# A nanobody on the cupin domain of (S)-ureidoglycine aminohydrolase

The binder covers a mixed surface on the target: strands rich in threonine, greasy leucine and isoleucine side chains, an exposed lysine, and loops carrying aspartates, with an arginine and a phenylalanine near the chain's end. The target is the cupin domain-containing protein (S)-ureidoglycine aminohydrolase from Pucciniomycotina; the binder is a nanobody. Every structure and every binding effect described here was computed, not measured.

Target sequence: MPGLELAKDAVHQHKLTTLTATAAIDDVFASDDAVKPISGGVFTVTAGDDLLKYTYHYDELKVILEGTIVLEDADSGNKLEATAGDIINIKKGTTVIFSSPDAGRAFYVGQRKLRDF

Starting nanobody: QVQLAETGGGLVQPGGARTLSCAASESVTKFQTLGWYRQAPGKPRELVAEIKVGGRTNYGDSLKGRFTISRDNAANTVNLQMNNLAPEDTALYYCNAKIFRGGDLVDYWGQGTQVTVSS

Structure prediction before any mutation:
Amino acid sequence: MPGLELAKDAVHQHKLTTLTATAAIDDVFASDDAVKPISGGVFTVTAGDDLLKYTYHYDELKVILEGTIVLEDADSGNKLEATAGDIINIKKGTTVIFSSPDAGRAFYVGQRKLRDF
Amino acid sequence: QVQLAETGGGLVQPGGARTLSCAASESVTKFQTLGWYRQAPGKPRELVAEIKVGGRTNYGDSLKGRFTISRDNAANTVNLQMNNLAPEDTALYYCNAKIFRGGDLVDYWGQGTQVTVSS
Repeated sequence: MPGLELAKDAVHQHKLTTLTATAAIDDVFASDDAVKPISGGVFTVTAGDDLLKYTYHYDELKVILEGTIVLEDADSGNKLEATAGDIINIKKGTTVIFSSPDAGRAFYVGQRKLRDF
Repeated sequence: QVQLAETGGGLVQPGGARTLSCAASESVTKFQTLGWYRQAPGKPRELVAEIKVGGRTNYGDSLKGRFTISRDNAANTVNLQMNNLAPEDTALYYCNAKIFRGGDLVDYWGQGTQVTVSS
């Protein structure tokens, strides 16, 4: 169905699911395209030892809204330290270790169905 | 589908040592957690050792110091060095790997390898 939807202040208000003690996520909206869906949501990282390592089976773009998120490619060892306004391109097949020296918050869009992260 | 294959089990004398190895069908760098569990007859399966993201290790109660877990990225294995073995270490030892699928931390298990410490 065509239309517009608004989730007011979702980057702060949307309830996230904890994956590890340092990382939380949830989709806010997804398209309903059967072949090329996109899903977008909020991701947070805090300081600590219980880090999230995730292998992407889809392409994702991520923009940092607040703070700092460190992304390490687990295979190459390449590290990106991203802060507010930075946009990250995560290509399908990449294994990423997420950390932060303090805290970070991002909006993302991945090419996948709702909550198929 | 992740497949795990354990090797290195067998009969060991008390005080002996043994290394178990687990080969994975995917790169060992992809997993959130890699580990070893064991199950003795009549007992529940219990954690022996695990490696978490960043290389942090966790061991079952009273096993630290005798047992050492390591990951070999080049050989694509996770290994368990067991020292000073005693009859109470007799068990079926299972390789375990955990990876996130969506919001769920999914477990994969090997078939197990028997370690028997005879008195």

Numbers run sequentially along each chain, not by an antibody scheme. In the starting design, CDR1 lay near target Lys53, Thr55 and Asp75, CDR2 near Leu51, Ile97 and Asp49, and CDR3 near Leu19, Tyr54 and Phe117. Each mutant below was compared with the parent, the best design up to that point.

## Phe31Pro/Arg56Asp/Phe100Tyr/Arg101Lys

Phe100 packed against target Leu19, Thr20, Leu52 and Tyr54. Arg56 contacted Asp49 and hydrogen-bonded to its backbone, while Phe31 and Arg101 only grazed Lys53 and Phe117.

Predicted affinity fell sharply, and the parent was kept. The mutant had no reliably placed interface. Arg56Asp probably contributed, since it set an acid near the acidic target Asp49.

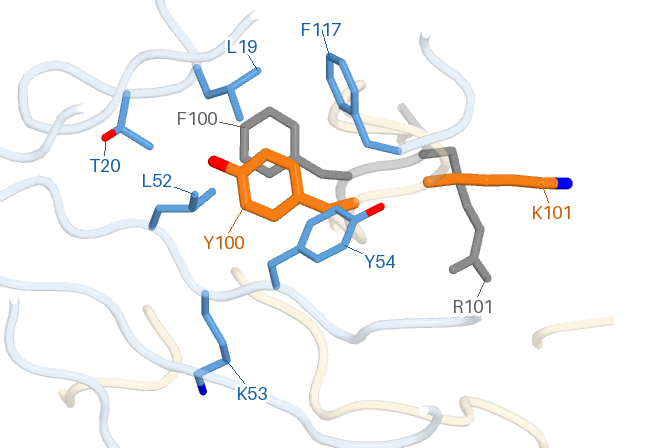
Phe100Tyr and Arg101Lys laid onto the parent's pose, with the old side chains gray, the new ones orange and target residues including Leu19, Tyr54 and Phe117 blue. Each close-up shows one of several predicted models, with close polar atoms joined by dashes; the text counts only contacts that most of the models share.

## Thr29Ser/Gln32Lys/Gly102Leu/Gly103Glu

Thr29 hydrogen-bonded to Lys53 through its backbone and also to Asp75. The Gln32 side chain hydrogen-bonded to the backbone of Leu51 and Lys53. Gly102 paired backbone to backbone with Phe117, and Gly103 lightly touched Leu19 and Phe117.

The mutant scored far below the parent, which stayed in place. Its contacts could not be modelled with confidence. One plausible cost was Gln32Lys, which brought a second positive charge toward target Lys53.

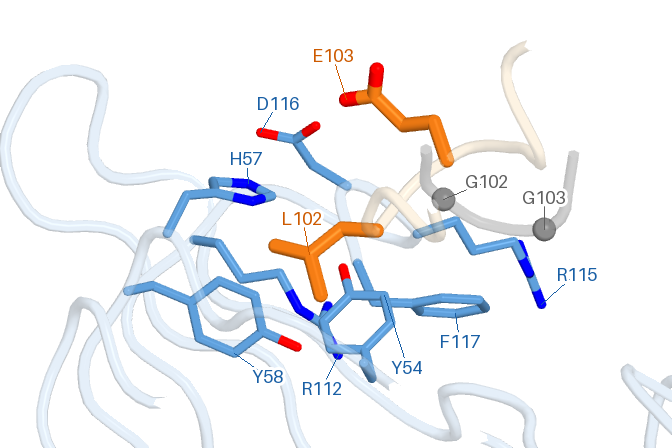
Gly102Leu and Gly103Glu laid onto the parent's pose, near target Tyr54, Arg115 and Phe117.

## Thr29Ile/Gln32Pro/Arg56Gly/Phe100Ser

These changes replaced Thr29, bonded to Lys53 and Asp75; Gln32, bonded to the Leu51 and Lys53 backbone; Arg56, on Asp49; and Phe100, on the Leu19–Tyr54 patch.

The calculation strongly disfavored the combination, so the parent carried on. No trustworthy new contacts emerged. Serine is much smaller than phenylalanine and polar, so lost greasy contact at position 100 probably hurt, though the other three changes could have too.

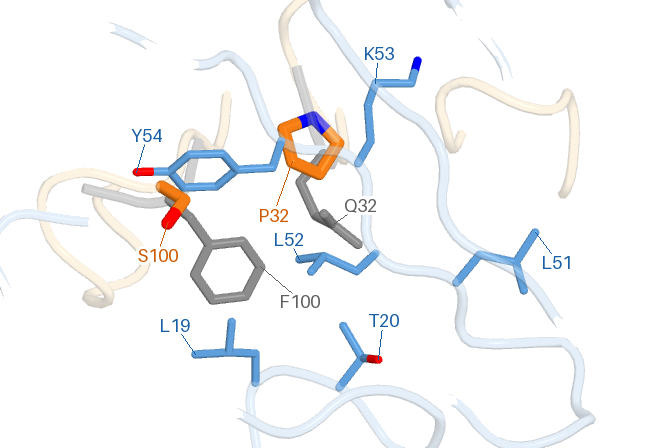
Gln32Pro and Phe100Ser laid onto the parent's pose, with target Leu19, Leu51, Lys53 and Tyr54 among the residues drawn.

## Val53Glu/Gly102Arg

The binder's Val53 packed on target Leu51, Lys53 and Ile97. Gly102 held its backbone pairing with Phe117.

Computed binding went down by a wide margin, and the parent remained. The new interface was left unresolved. Glutamate might have suited Lys53, but its charge was probably a poor fit beside Leu51 and Ile97.

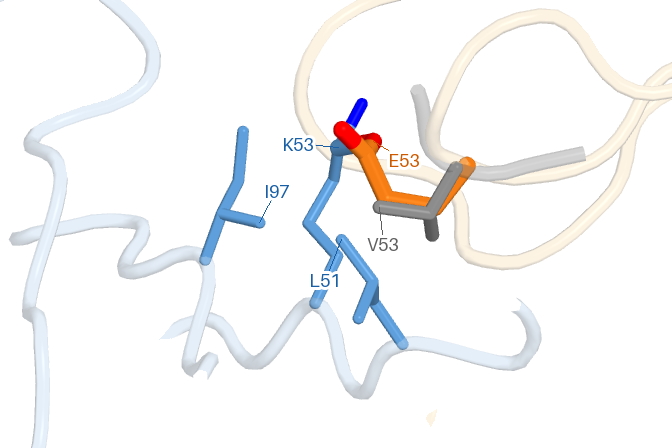
Val53Glu beside target Leu51, Lys53 and Ile97.

## Thr29Pro/Phe31Leu/Phe100Tyr/Gly103Ile

Thr29 contributed its backbone bond to Lys53 and a bond to Asp75. Phe31 made slight contact with Lys53, Phe100 filled the patch around Leu19, Leu52 and Tyr54, and Gly103 skimmed Leu19 and Phe117.

This set was expected to hurt binding badly; the parent did not change. The modelled arrangement was too uncertain to read contacts from. Proline lacks the backbone NH of other residues and restricts the chain, which may have disturbed CDR1.

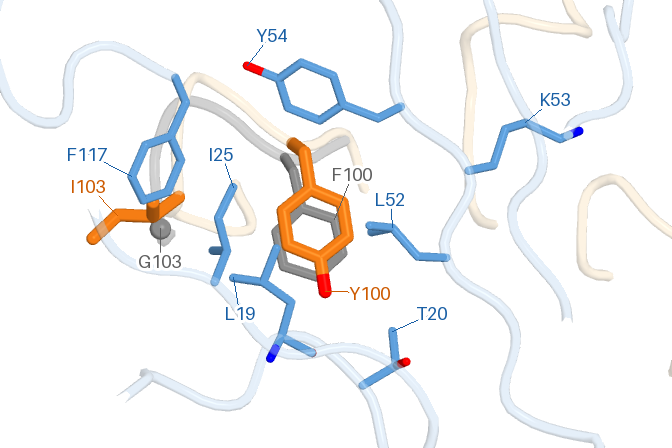
Phe100Tyr and Gly103Ile laid onto the parent's pose, near target Leu19, Ile25, Tyr54 and Phe117.

## Thr29Tyr/Phe31Leu/Arg56Lys/Phe100Tyr

The residues replaced were Thr29 at Lys53 and Asp75, Phe31 at the edge of Lys53, Arg56 on Asp49, and Phe100 among Leu19, Thr20, Leu52 and Tyr54.

Again the mutant fell far below the parent in predicted affinity and was set aside. The binding position was not defined well enough to compare contacts. Arg56Lys kept the positive charge, so charge loss there cannot explain the result; the added bulk of Thr29Tyr is one possible cause.

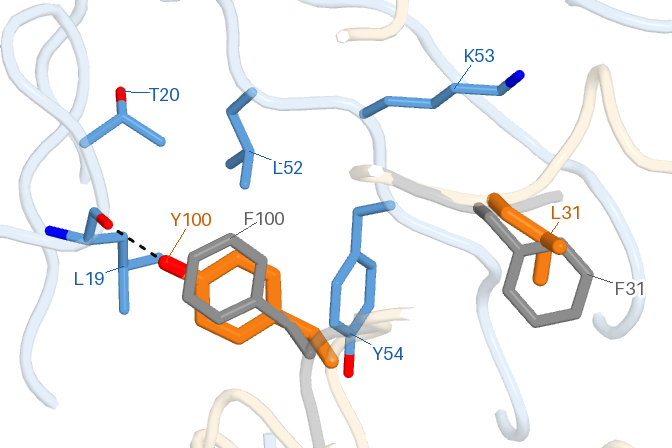
Phe31Leu and Phe100Tyr, with target Leu19, Leu52, Lys53 and Tyr54 among the residues drawn.

## Gln32Leu/Val53Glu

Gln32 reached the backbone of Leu51 and Lys53 with its side chain. Val53 packed on Leu51, Lys53 and Ile97.

A large predicted loss followed, leaving the parent unchanged. No dependable contacts replaced the old ones. Leucine cannot make a side-chain hydrogen bond, so Gln32Leu probably gave up those links, while Val53Glu again put charge beside greasy residues.

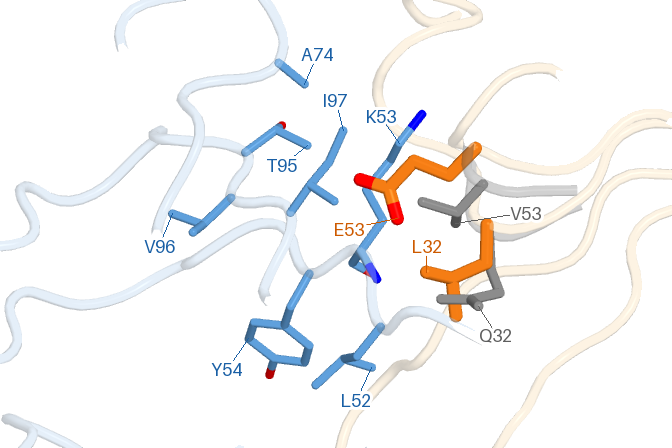
Gln32Leu and Val53Glu laid onto the parent's pose, near target Leu52, Lys53, Thr95 and Ile97.

## Lys30Asn/Gln32Arg/Arg56Gln/Phe100Val

Lys30 packed on Thr55, Gln32 bonded to the Leu51 and Lys53 backbone, Arg56 met Asp49, and Phe100 covered Leu19, Thr20, Leu52 and Tyr54.

The calculation ranked this mutant far lower, and it was not carried forward. Its interface could not be assigned. Gln32Arg added positive charge near Lys53, a likely penalty, but the effect of Lys30Asn was hidden by its companions.

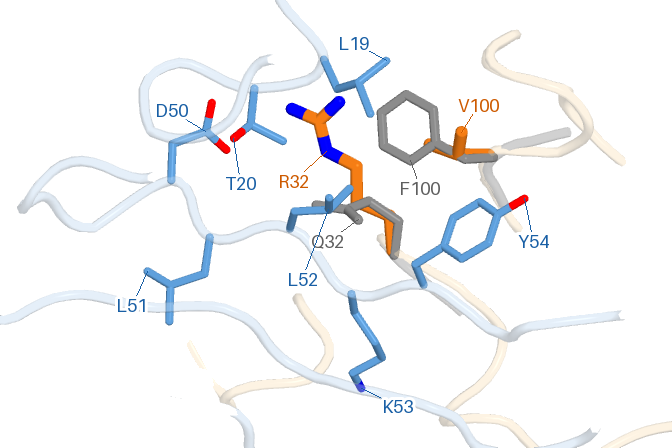
Gln32Arg and Phe100Val laid onto the parent's pose, near target Leu19, Asp50, Lys53 and Tyr54.

## Phe100Leu/Gly103Trp

Phe100 packed on Leu19, Thr20, Leu52 and Tyr54. Gly103, with no side chain to offer, had only light contact with Leu19 and Phe117.

Predicted affinity rose by a large margin, and this mutant became the new parent. Trp103 packed on Thr17, Leu19, Ile25, Asp26, Arg115 and Phe117, and its side chain hydrogen-bonded to the backbone of Thr17 and Ile25. Leu100 kept only light contact with Leu19, Thr20 and Leu52. The broad aromatic surface of tryptophan probably drove the gain, although the two changes were not separated.

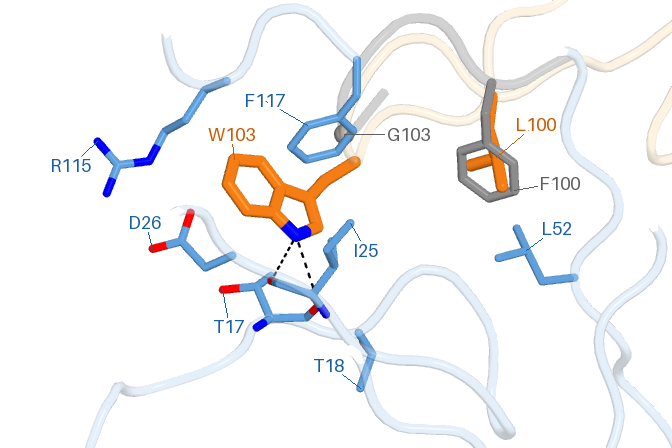
Phe100Leu and Gly103Trp, with target Thr17, Ile25, Asp26, Arg115 and Phe117 among the residues drawn.

## Leu34Tyr/Val53Ile

Leu34 had no steady contact with the target. Val53 still packed on Leu51, Lys53 and Ile97.

Computed binding dropped steeply, so the Trp103 parent stood. The mutant gave no clear set of contacts. Isoleucine is greasy like valine but larger, so tight space at position 53 is possible; Leu34Tyr may equally have disturbed the nanobody itself.

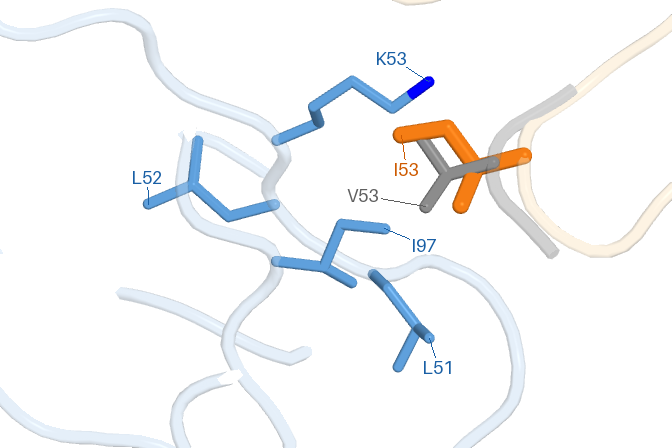
Val53Ile near target Leu51, Leu52, Lys53 and Ile97.

## Lys30His/Gly102Ile

Lys30 packed on Thr55, and Gly102 paired with Phe117 through the backbone.

The pair was heavily disfavored, and the parent was retained. Neither new residue could be placed with confidence. Isoleucine's bulk in place of glycine may have strained the CDR3 pairing.

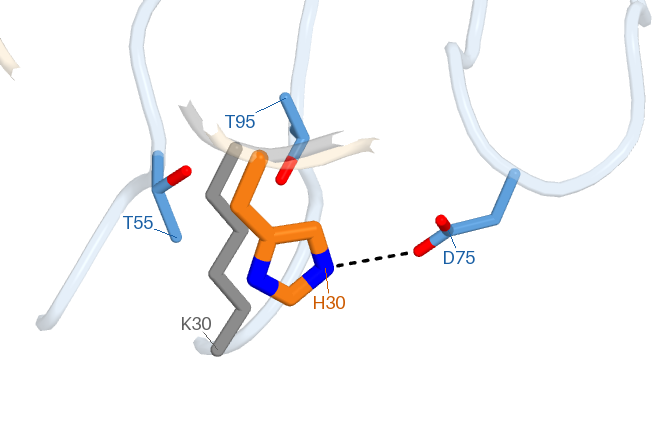
Lys30His near target Thr55, Asp75 and Thr95.

## Leu100Tyr/Trp103Gly

Leu100 lightly touched Leu19, Thr20 and Leu52. Trp103 packed across Thr17, Leu19, Ile25, Asp26, Arg115 and Phe117, with side-chain bonds to the backbone of Thr17 and Ile25.

The mutant scored far below the parent and went no further. This time the contacts were readable: Tyr100 packed on Leu19, Leu52 and Tyr54 and hydrogen-bonded to the Leu19 backbone through its side chain, while Gly103 paired backbone to backbone with Phe117. Those gains probably did not repay the loss of tryptophan's large surface.

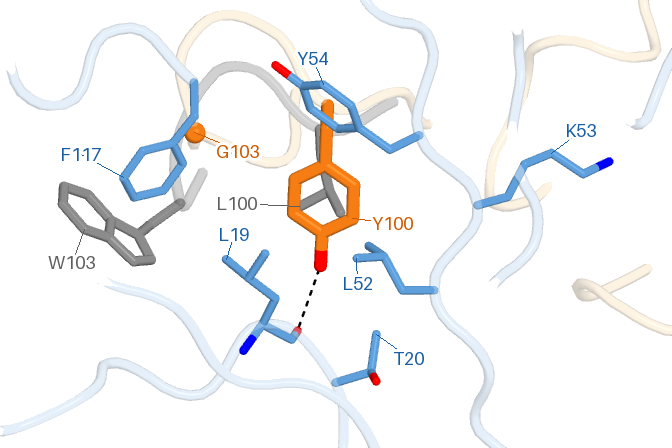
Leu100Tyr and Trp103Gly, with the old binder laid onto the new pose near target Leu19, Leu52, Tyr54 and Phe117.

## Lys30Tyr/Phe31Gly/Leu100Val/Gly102Thr

Lys30 lay on Thr55, Phe31 brushed Lys53, Leu100 lightly met Leu19, Thr20 and Leu52, and Gly102 held Phe117 by its backbone.

This combination was expected to hurt severely, and the parent was unchanged. The computed interface was indistinct. Contacts do not single out a cause; extra bulk at Gly102 is one candidate.

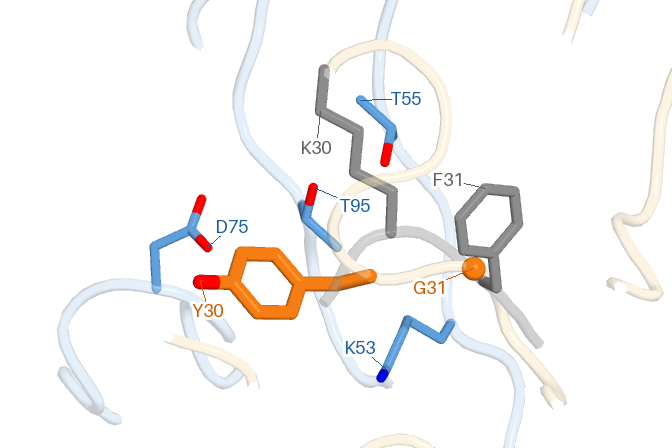
Lys30Tyr and Phe31Gly laid onto the parent's pose, near target Lys53, Thr55, Asp75 and Thr95.

## Gln32Ala/Arg56Glu

The Gln32 side chain bonded to the Leu51 and Lys53 backbone. Arg56 packed on Asp49.

Predicted affinity collapsed relative to the parent, which was kept. No firm replacement contacts appeared. Alanine could not supply glutamine's hydrogen bonds, and glutamate would likely be repelled by Asp49.

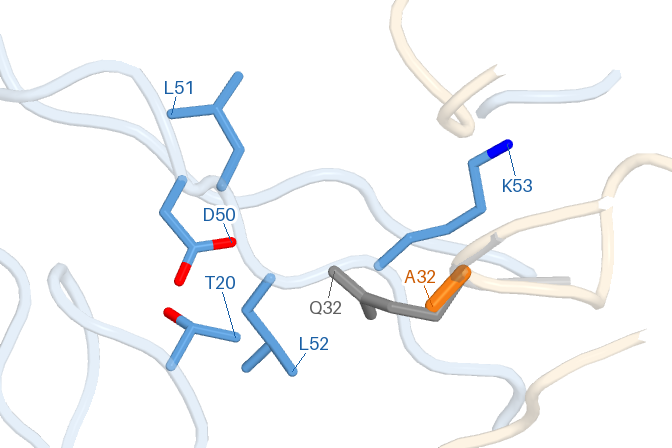
Gln32Ala laid onto the parent's pose, near target Asp50, Leu51, Leu52 and Lys53.

## Val53Ile/Leu100Tyr/Gly102Ile/Trp103Gln

Val53 packed on Leu51, Lys53 and Ile97; Leu100 made light contact with Leu19, Thr20 and Leu52; Gly102 paired with Phe117; and Trp103 spanned Thr17 to Phe117.

The calculation put this mutant far behind, so it was dropped. Its new contacts were uncertain. Glutamine is smaller than tryptophan and not aromatic, so lost packing at position 103 was a likely contributor.

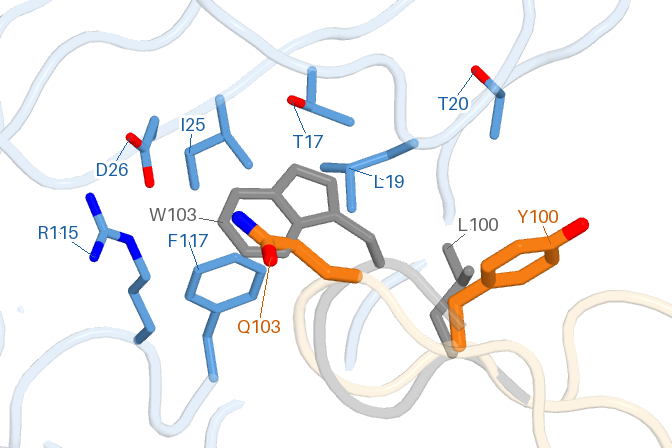
Leu100Tyr and Trp103Gln laid onto the parent's pose, near target Thr17, Ile25, Asp26, Arg115 and Phe117.

## Phe31Tyr/Arg56Ile/Arg101Trp/Gly102Ser

Phe31 and Arg101 had marginal contact with Lys53 and Phe117 respectively. Arg56 packed on Asp49, and Gly102 kept its backbone link to Phe117.

Binding was predicted to be much weaker, and the parent held its place. The model offered no reliable contact map. Arg56Ile removed a positive charge near Asp49, which probably counted against it.

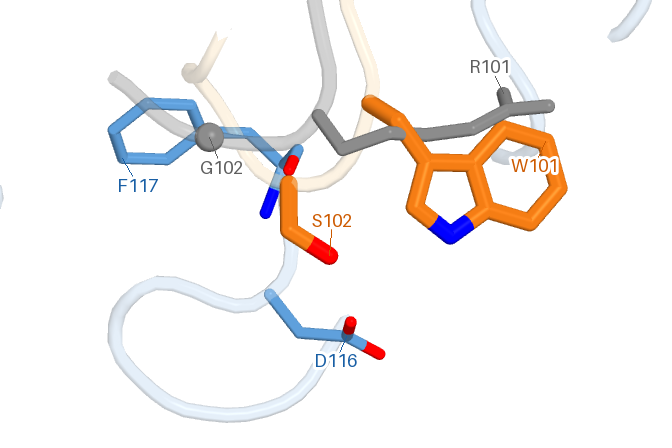
Arg101Trp and Gly102Ser laid onto the parent's pose, near target Asp116 and Phe117.

## Phe31Tyr/Arg56Tyr/Arg101Lys/Gly102Ser

The same four positions changed, so the contacts at stake were again those with Lys53, Asp49 and Phe117.

The mutant landed far below the parent in computed binding and was not adopted. Here too the interface stayed unclear. Arg101Lys preserved charge, while Arg56Tyr lost it near Asp49; the latter is the more plausible problem, but it was not isolated.

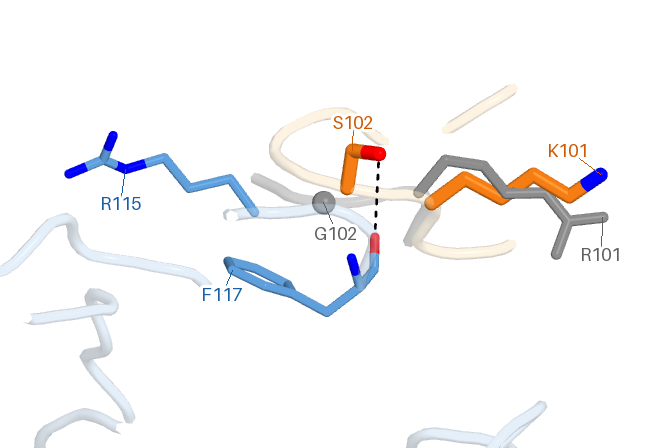
Arg101Lys and Gly102Ser near target Arg115 and Phe117.

## Thr29Ile/Lys30Asn/Gly55Asp/Asp104Glu

Thr29 hydrogen-bonded to Lys53 through its backbone and also to Asp75. Lys30 packed on Thr55. Gly55 and Asp104 had no steady target contact.

The set was favored by the calculation, a plain improvement that made it the new parent. Ile29 kept the backbone bond to Lys53 but packed on Asp75 instead of hydrogen-bonding to it. Asn30 packed on Thr55 and hydrogen-bonded to Thr55 and Thr95. Asparagine's polar side chain suited these threonines and may explain the gain; Asp55 and Glu104 still made no steady contact.

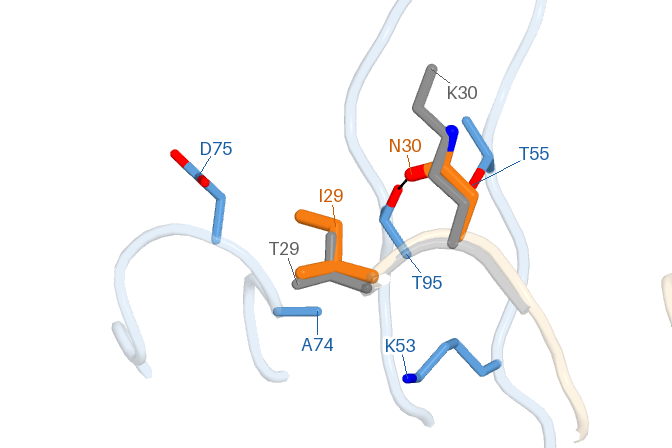
Thr29Ile and Lys30Asn near target Lys53, Thr55, Asp75 and Thr95.

## The final design

The last mutant was the best overall, with predicted affinity far above the starting design. Its modelled interface carried moderate confidence.

Final nanobody: QVQLAETGGGLVQPGGARTLSCAASESVINFQTLGWYRQAPGKPRELVAEIKVGDRTNYGDSLKGRFTISRDNAANTVNLQMNNLAPEDTALYYCNAKILRGWELVDYWGQGTQVTVSS

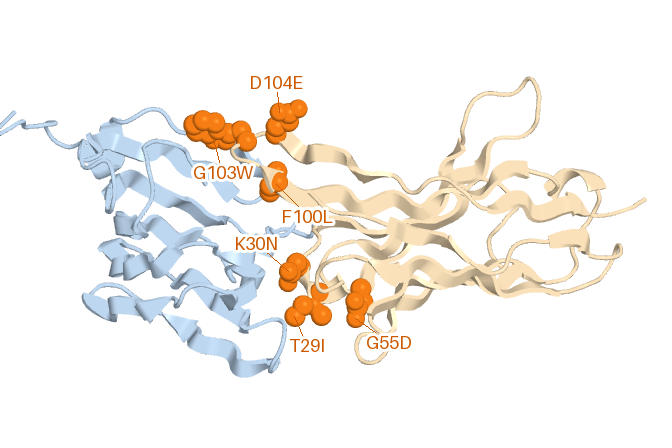
The whole final complex, with the target pale blue, the binder pale orange and the side chains that differ from the start shown as orange spheres.

## What this target wants from a binder

The predictions favor a large aromatic side chain at binder position 103. Trp103 reached the surface from target Thr17 and Ile25 to Arg115 and Phe117, and both mutants that removed it fell far behind. Position 100 seems secondary: leucine served alongside Trp103, although its own effect was never isolated.

Gly102 is best left alone. Every replacement, from serine to arginine, appeared in a losing mutant, always with other changes, and glycine preserved the backbone pairing with Phe117.

In CDR1, the predictions favor an uncharged hydrogen-bonding side chain at position 32, where glutamine reached the backbone of Leu51 and Lys53. Asparagine at position 30 suited Thr55 and Thr95, and isoleucine at 29 was compatible with the backbone bond to Lys53. Both residues had also appeared in losing combinations, so their value depends on keeping the rest of the interface intact.

In CDR2, a compact greasy residue such as Val53 fits near Leu51 and Ile97, and Arg56 suits acidic Asp49. Things to avoid are acids at either position, added positive charge near Lys53, and proline in CDR1. These cautions remain tentative, because nearly all the evidence comes from changes made together.